The starting design is an antibody Fv modelled against bacterial thioredoxin, where it spans a largely hydrophobic patch and the acidic C-terminal region.

Target sequence: MSKVQHLDEAGLTQALAAHELILLAFWAPWCGPCQAFAPVFAEIADDYDEVLFGKVNVDAEPGLAAQFAVRSIPLVMAIREGVVLYAQPGGVSASALRELLAHVQAVDMQEVRAALAAEKDEPDV

Starting design: VH: EVQLVESGGGLVQPGGSLRLSCAASGFYGYLAYMHWVRQSPGKGLEWVARIRPSEGTTRYADSVKGRFTISADTSKNTAYLQMNSLRAEDTAIYYCSRADFSTPNTLAYWGQGTLVTVSS VL: DIQMTQSPILLSASVGDRVTITCRASQDINKYVAWYQQRTNGSPRLLIYSSSKLASGVPSRFSGSRSGTDFTLTISSLQPEDEADYYCQQYYGSRWTFGAGTKVEIK

A model of the two together, with the target as the first chain:
Amino acid sequence: MSKVQHLDEAGLTQALAAHELILLAFWAPWCGPCQAFAPVFAEIADDYDEVLFGKVNVDAEPGLAAQFAVRSIPLVMAIREGVVLYAQPGGVSASALRELLAHVQAVDMQEVRAALAAEKDEPDV
Amino acid sequence: EVQLVESGGGLVQPGGSLRLSCAASGFYGYLAYMHWVRQSPGKGLEWVARIRPSEGTTRYADSVKGRFTISADTSKNTAYLQMNSLRAEDTAIYYCSRADFSTPNTLAYWGQGTLVTVSS
Amino acid sequence: DIQMTQSPILLSASVGDRVTITCRASQDINKYVAWYQQRTNGSPRLLIYSSSKLASGVPSRFSGSRSGTDFTLTISSLQPEDEADYYCQQYYGSRWTFGAGTKVEIK
């Protein structure tokens, strides 16, 4: 099975339909820190069969980079049940990535949806 | 592990201004809020303000609206509370608080508090 | 704003007693209530969220429940370290509010 997938817009749409949890790394060929992070991302991907690990090349996919407001790379993003739960620039260590995944998997999605609904209430006037 | 450190408290005259800082560490969720909560001597807890740093959205208690401004610097994982037109009734210990990663709406982590005294 | 009416204001009990603290919301707030403990000279500590879910590291003698707009924190067997102030808090609306607090004293 493929552990790290290179995603375009159609591939990401399919991944969101097929996987509850997706971990994305936004990168480019010219990005030295992205190159340092890539082996960590691939190593951790081997341990999580139920999580889709995807990479998005921001040069090849400028539409996706714009859609997700990517302004700095590498950027690590976690999406669970279609909701962005984590989005930070910078690569992380293998132990930090495992810790992040543990956090994301423990999220109470009912609480997340309540938080999203609360922001649709009337603004402070 | 999440740690929160408040700073910037002190003695200030009525009508004066003060800026509080809250430096946070550890992982935090994209949707998580940072909050300020205050407690007057011998009184209960009063929520003051919150910000969702990812969106920049803010909310304020009526008692401080128009006088206090919450802001965040996402690059430093830090929230601020600018307090203007201070009154004696604003005297309190000011806590910052942050949600746990798994529950973005909770006040799961609290700093030790910083004292603000508004007195002539 | 949503008012949280907390009772009692003061509760005196012995070690081993079952202690119950109640909050009533001024409107329907679903299950979005949290409970906090604050020991003398300490910062608040989250005990319960979502009415009945135990926060990480909180002893199982603490529990929460909901009946309509009435919310209850229960300590099944009071321990000496449970002497503290307790607050309910709603997080349903856009502006959050606390109850007035309950002081729990050990006899």
């Amino acid at each position: 099975m493929s552990k790290v997938q290179h995603l375009d817009e159609a591939g990401l749409t399919q991944a969101l339909a097929a996987h509850e949890l997706i971990l994305l790394a936004f990168w480019a060929p010219w990005c030295g820190p992205c190159q340092a992070f890539a082996p960590v991302f691939a190593e951790i991907a081997d341990d999580y069969d139920e999580v889709l690990f995807g990479k998005v090349n921001v040069d090849a996919e400028p539409g996706l980079a714009a859609q997700f407001a990517v302004r700095s790379i590498p950027l690590v993003m976690a999406i669970r049940e279609g909701v962005v739960l984590y989005a930070q620039p910078g690569g992380v260590s293998a132990s930090a990535l495992r810790e992040l995944l543990a956090h994301v998997q423990a999220v109470d999605m009912q609480e997340v949806r309540a938080a999203l609904a609360a922001e649709k209430d009337e603004p402070d006037v | 592990e999440v740690q929160l450190v408040e700073s910037g408290g002190g003695l200030v005259q009525p009508g004066g201004s003060l800026r509080l800082s809250c430096a946070a560490s550890g992982f935090y969720g994209y949707l998580a809020y940072m909050h300020w909560v205050r407690q007057s001597p011998g009184k209960g807890l009063e929520w003051v303000a919150r910000i969702r740093p990812s969106e920049g959205t803010t909310r304020y208690a009526d008692s401080v609206k128009g006088r206090f401004t919450i802001s965040a610097d996402t690059s430093k994982n830090t929230a601020y509370l600018q307090m203007n037109s201070l009154r004696a009734e604003d005297t309190a210990i000011y806590y910052c608080s942050r949600a746990d990663f798994s529950t973005p709406n909770t006040l799961a982590y609290w700093g030790q508090g910083t004292l603000v005294t508004v007195s002539s | 704003d949503i008012q949280m009416t907390q009772s009692p204001i003061l509760l005196s009990a012995s070690v081993g007693d079952r202690v119950t603290i109640t909050c009533r919301a001024s409107q329907d707030i679903n299950k979005y209530v949290a409970w906090y403990q604050q020991r003398t000279n300490g910062s608040p500590r989250l005990l319960i969220y979502s009415s009945s879910k135990l926060a990480s590291g909180v002893p199982s003698r603490f529990s929460g429940s909901r009946s309509g707009t009435d919310f209850t924190l229960t300590i099944s067997s009071l321990q000496p370290e449970d002497e503290a102030d307790y607050y309910c808090q709603q997080y349903y609306g856009s502006r959050w509010t606390f109850g007035a607090g309950t002081k729990v004293e050990i006899k």

Numbering runs sequentially along each chain and follows no antibody scheme. Heavy-chain F27 and F101 rest against target Y86, L100 and H103, while heavy-chain Y30 lies along a target strand, pairing backbones with L85. Heavy-chain Y33, R50 and R59 converge on target E119, and the light chain reaches target D108, E111 and D124. All structures and binding effects described here are computational estimates that await experimental testing.

## Mutant 1

Heavy-chain G29I and L31F replace a glycine that grazes target L85 and a leucine that rests on target L116. Predicted affinity falls sharply, and the starting design remains the parent sequence. The mutant cannot be placed reliably. Larger side chains may crowd this loop, but neither replacement is tested alone.

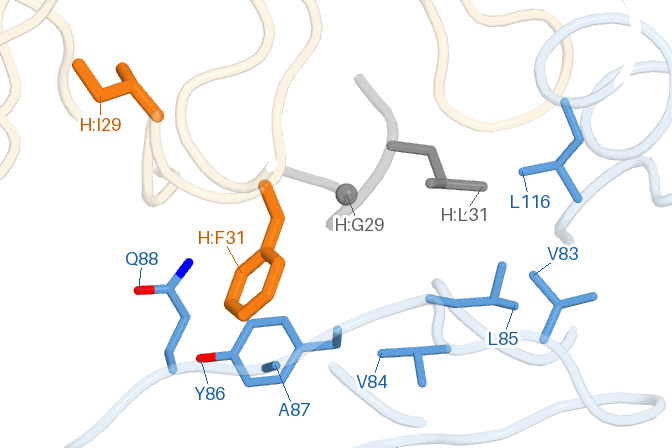
Heavy-chain G29I and L31F are overlaid on the parent pose near target L85 and L116, with old side chains gray, new ones orange and target residues blue. Dashes in these pictures mark polar contacts in a single prediction; the text follows the consensus of the predictions, so the two can differ.

## Mutant 2

Heavy-chain Y33H and R50Y alter residues that meet target E119 through a hydrogen bond and a salt bridge, respectively. Predicted affinity is essentially unchanged, so the parent sequence stays. Both new residues hydrogen-bond to E119, and heavy-chain R52 gains a salt bridge to it as heavy-chain R59 loses one. These exchanges may roughly cancel.

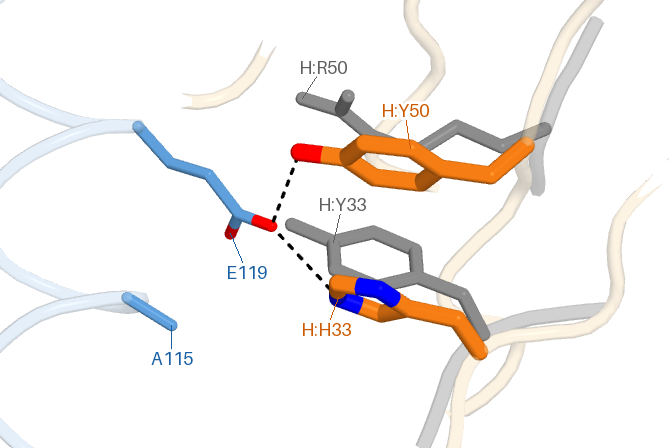
Heavy-chain Y33H and R50Y appear beside target A115 and E119.

## Mutant 3

Heavy-chain R59G removes an arginine paired with target E119, while heavy-chain F101R replaces a ring nestled among target Y86, L100, H103, V104 and V107. The pair is expected to reduce affinity and is dropped. No dependable pose emerges. Losing a salt bridge and putting charge into a hydrophobic site could each contribute.

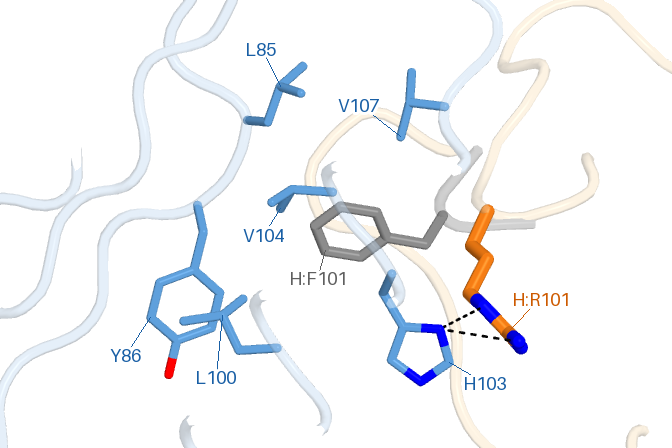
Heavy-chain F101R is shown with target Y86, L100, H103 and V107.

## Mutant 4

Heavy-chain R52K accompanies light-chain Y92R. The original arginine only brushes target A115, L116 and E119, and the tyrosine has no lasting contact. Predicted affinity rises, making this the parent sequence. Heavy-chain K52 lies against target E119 in a salt bridge, while light-chain R92 just reaches target D121. Both plausibly suit this acidic stretch, though their contributions cannot be separated.

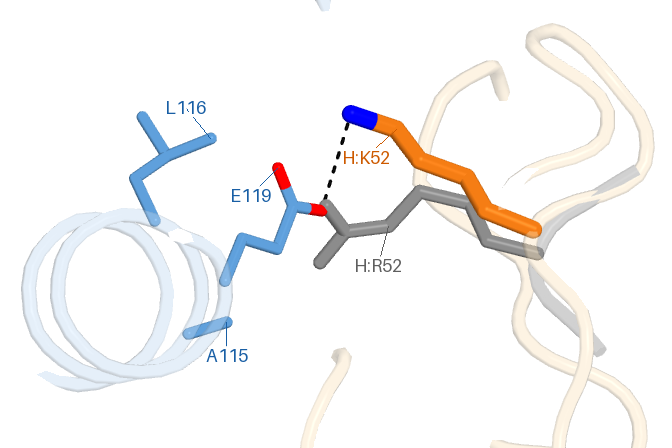
Target A115, L116 and E119 are drawn around heavy-chain R52K.

## Mutant 5

Heavy-chain T58I and F101Y change a threonine without steady contacts and the ring touching target L85, H103, V104 and V107. The combination is predicted to destabilize the complex severely and is discarded. Its pose is uncertain. The added hydroxyl may be poorly tolerated among nonpolar side chains, although T58I could also be responsible.

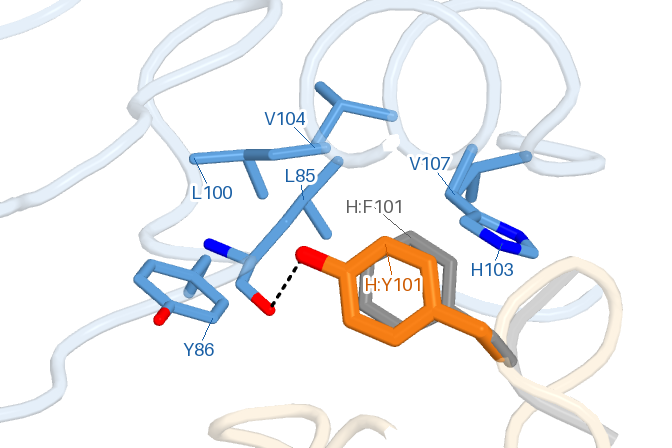
Heavy-chain F101Y appears with target L85, H103, V104 and V107.

## Mutant 6

Heavy-chain Y33W replaces a tyrosine that touches target A115 and hydrogen-bonds to target E119; light-chain Y32R replaces one resting on target A114. Together they are expected to enhance affinity, and both enter the parent sequence. The tryptophan keeps the hydrogen bond and also lies against E119, while the arginine contacts target A118. A broader ring and added positive charge near an acidic surface may both help.

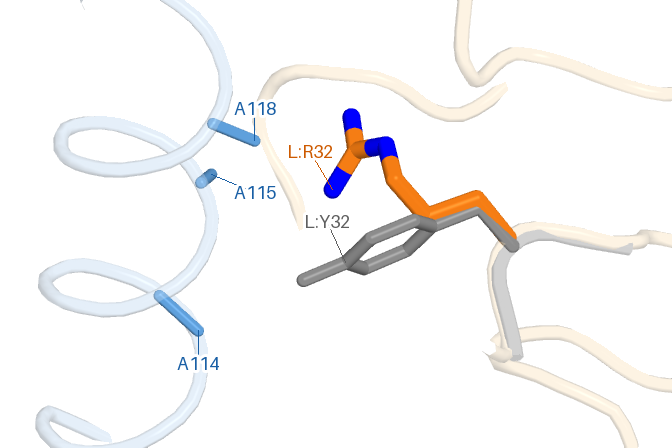
Light-chain Y32R is shown near target A114, A115 and A118, with the earlier binder overlaid on the new pose.

## Mutant 7

Heavy-chain S102L and N105A affect a serine against target V107 and an asparagine skimming target A115 and E119. Predicted affinity falls steeply, and neither is kept. The leucine still meets V107, whereas the alanine has no stable contact. These small differences do not explain so large a loss.

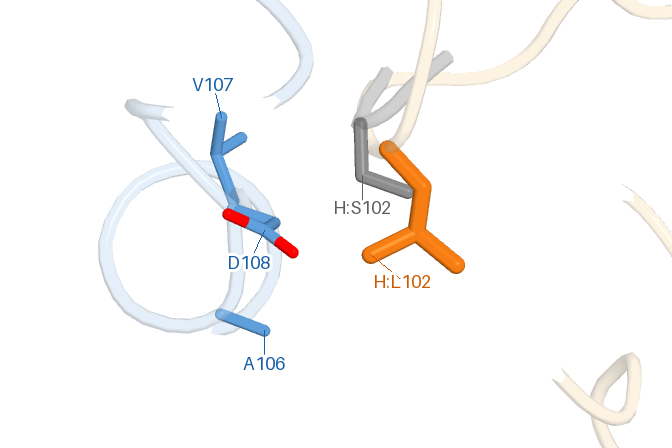
Heavy-chain S102L is drawn beside target A106, V107 and D108.

## Mutant 8

Heavy-chain A108N changes a CDR-H3 residue with no persistent target contact. It is predicted to stabilize the complex and joins the parent sequence. The asparagine also stays off the target. Elsewhere, heavy-chain S102 trades its contact with target V107 for a hydrogen bond to the backbone of target D108, and light-chain R92 engages target P123 and the backbone of D121. The effect is probably indirect, perhaps through loop positioning.

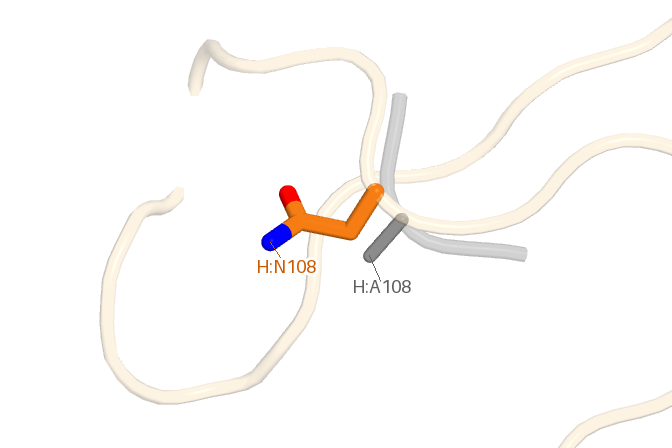
Heavy-chain A108N is shown with no target residue near enough to draw.

## Mutant 9

Heavy-chain Y30H replaces the tyrosine lying along target V84 to A87, and heavy-chain R59G removes an arginine now paired with target E122. The mutant is expected to reduce affinity greatly and is set aside. Histidine preserves the strand contacts, but glycine offers no salt bridge, and light-chain R32 and R92 lose contacts too. This pattern suggests a cost from R59G without clearing Y30H.

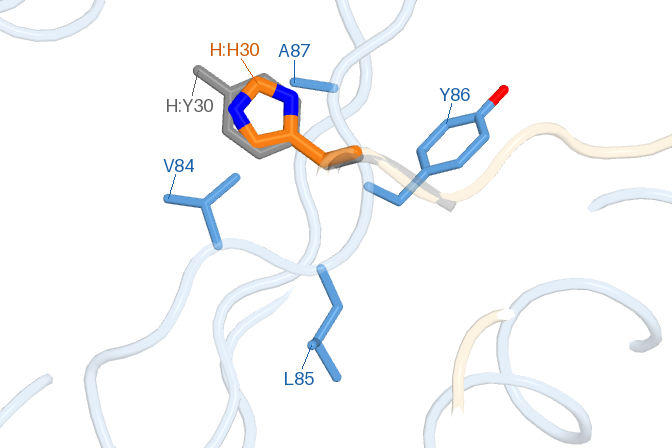
Heavy-chain Y30H appears alongside target V84, L85, Y86 and A87.

## Mutant 10

Heavy-chain R59G is now made alone, replacing the same partner of target E122. Predicted affinity again falls sharply, leaving the parent sequence unchanged. Beyond the missing salt bridge, heavy-chain K52 loses its packing against target E119, and light-chain R92 loses contacts with target D121 and P123. The arginine at heavy-chain position 59 appears to help organize the acidic tail.

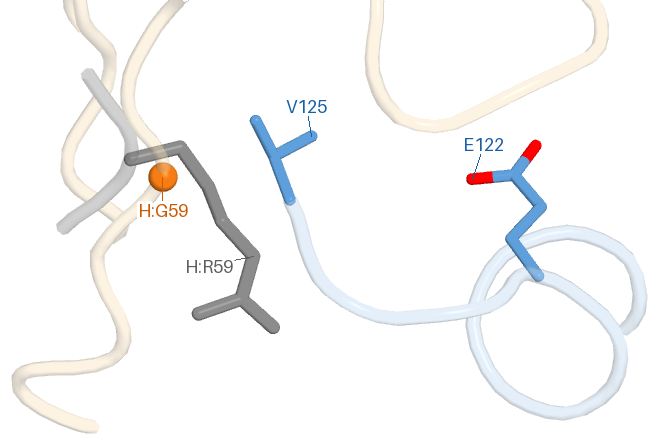
Heavy-chain R59G is shown with target E122 and V125.

## Mutant 11

Heavy-chain L31I alters the leucine on target L116. Light-chain R92K replaces an arginine that touches target P123 and engages both the charge and the backbone of target D121. The pair is predicted to destabilize the complex markedly and is rejected. Isoleucine shifts to target V112, and lysine makes no steady contact. Positive charge alone may not substitute for arginine's reach, though the branched isoleucine could also matter.

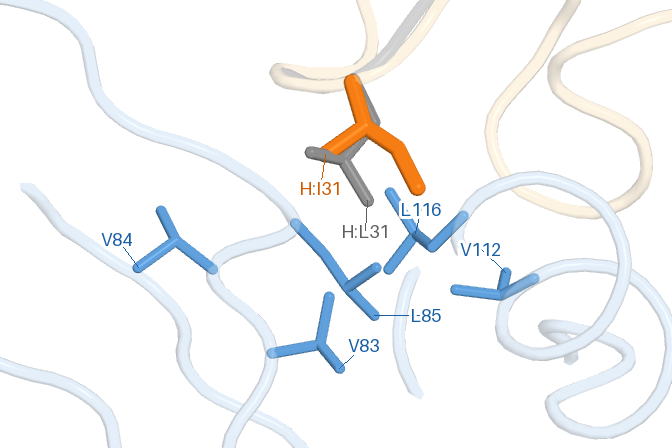
Target L85, V112 and L116 are drawn near heavy-chain L31I.

## Mutant 12

Heavy-chain Y28L and P104T replace a tyrosine grazing target Y86 and Q88 and a proline against target V112 and A115. Predicted affinity rises, and both are carried forward. The leucine remains peripheral, the threonine retains the A115 contact, and light-chain R95 gains a hydrogen bond to the backbone of target D124. The local contacts offer little explanation; altered loop geometry is one possibility.

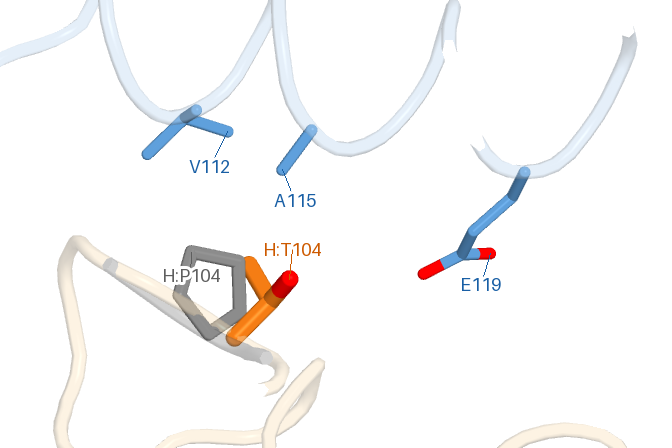
Heavy-chain P104T appears with target V112, A115 and E119.

## Mutant 13

Heavy-chain G26L and F27E change a glycine brushing target Q88 and a ring seated against target Y86, A96, E99, L100 and H103. They are expected to reduce affinity substantially, so the parent sequence stands. The pose shifts: glutamate meets target Q88, leucine finds no lasting partner, and heavy-chain Y30 loses its backbone pairing with target L85. An acid probably suits the ring's largely nonpolar site poorly, though losing glycine may also distort the loop.

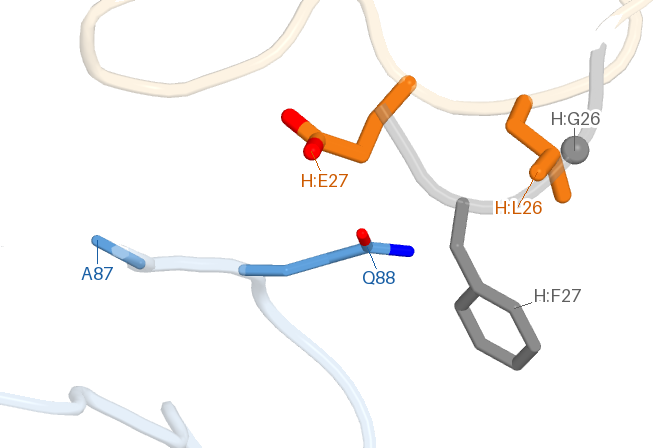
Heavy-chain G26L and F27E are shown near target A87 and Q88, with the earlier binder overlaid on the new pose.

## Mutant 14

Heavy-chain F101N replaces the ring against target L85, Y86, H103 and V107, while light-chain K53P replaces a lysine paired with target D108 and E111. Predicted affinity falls, and neither is retained. Asparagine touches L85 and hydrogen-bonds to its backbone, but proline has no stable target contact. The new bond probably cannot repay the lost packing and salt bridges.

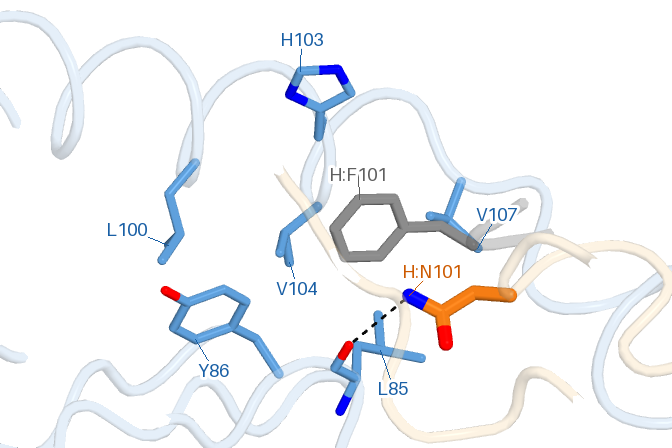
Heavy-chain F101N is drawn among target L85, Y86, H103 and V107.

## Mutant 15

Heavy-chain Y30F and L31K alter the tyrosine along target V84 to A87 and the leucine on target L116. This mutant is predicted to destabilize the complex strongly and is not adopted. Phenylalanine keeps the strand contacts, and lysine lies against target V83 and L116. Charge in this nonpolar setting is a plausible cause, although the missing hydroxyl is not tested separately.

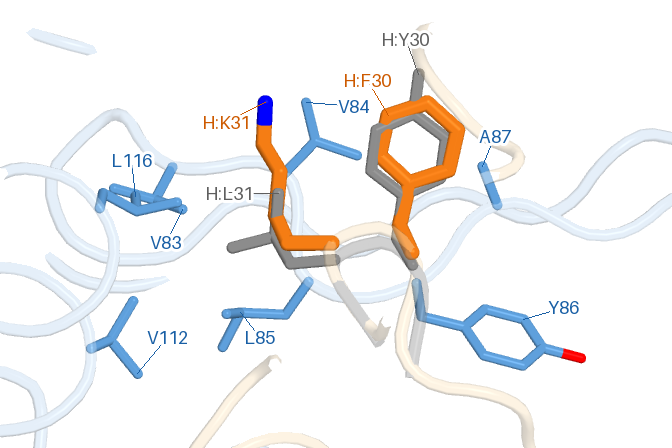
Heavy-chain Y30F and L31K appear with target V83 to A87, V112 and L116.

## Mutant 16

Heavy-chain L31E alone replaces the leucine on target L116. Predicted affinity falls steeply, so leucine stays. Glutamate still touches L116, but heavy-chain S102 and light-chain R95 lose hydrogen bonds to the target backbone. A carboxylate is probably costly to bury here. Since the mutants carrying phenylalanine, isoleucine or lysine also fare poorly, both shape and hydrophobicity may matter.

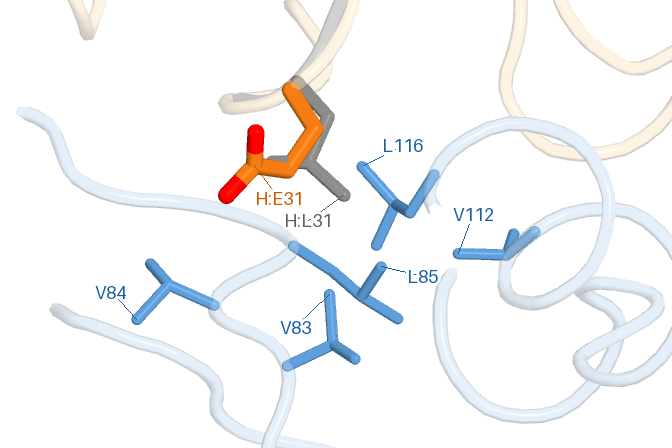
Heavy-chain L31E is shown near target V83, L85, V112 and L116.

## Mutant 17

Heavy-chain W33F and R50G replace the tryptophan that contacts and hydrogen-bonds to target E119 and an arginine paired with target E122. The pair is expected to reduce affinity greatly and is discarded. No reliable pose is obtained. Neither new residue can donate a side-chain hydrogen bond, which may leave these glutamates poorly matched.

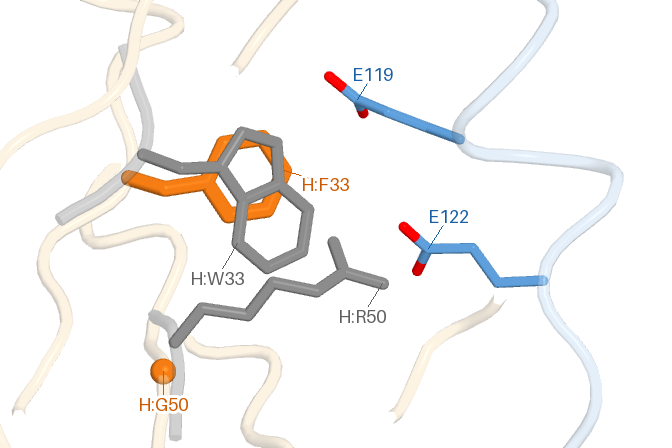
Heavy-chain W33F and R50G are drawn with target E119 and E122.

## The final design and what the target favors

Mutant 12 is the best design overall, with a confidently modelled interface and predicted affinity far above that of the start. It carries heavy-chain Y28L, Y33W, R52K, P104T and A108N, together with light-chain Y32R and Y92R.

Final design: VH: EVQLVESGGGLVQPGGSLRLSCAASGFLGYLAWMHWVRQSPGKGLEWVARIKPSEGTTRYADSVKGRFTISADTSKNTAYLQMNSLRAEDTAIYYCSRADFSTTNTLNYWGQGTLVTVSS VL: DIQMTQSPILLSASVGDRVTITCRASQDINKRVAWYQQRTNGSPRLLIYSSSKLASGVPSRFSGSRSGTDFTLTISSLQPEDEADYYCQQYRGSRWTFGAGTKVEIK

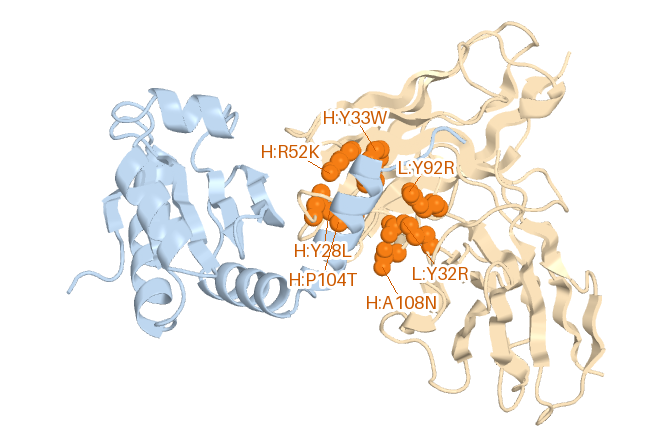
The whole final complex shows the target in pale blue and the binder in pale orange, with side chains that differ from the start as orange spheres.

On the target's hydrophobic patch, the predictions favor phenylalanine at heavy-chain positions 27 and 101, leucine at heavy-chain position 31 against target L116, and heavy-chain Y30 pairing backbones with target L85. Every mutant placing a charged or more polar residue at heavy-chain position 27, 31 or 101 has lower predicted affinity, although only L31E is tested alone.

Along the target's acidic end, the predictions favor positive charges and hydrogen-bond donors: heavy-chain W33 and K52 at target E119, heavy-chain R50 and R59 at target E122, and light-chain K53 at target D108 and E111. Light-chain R92, S94 and R95 hold the tail, largely through its backbone. Heavy-chain N108 is favored without touching the target, as is the parent loop in which heavy-chain S102 meets the backbone of target D108. The predictions argue most directly against putting an acid at heavy-chain position 31 or stripping away the side chain of heavy-chain R59.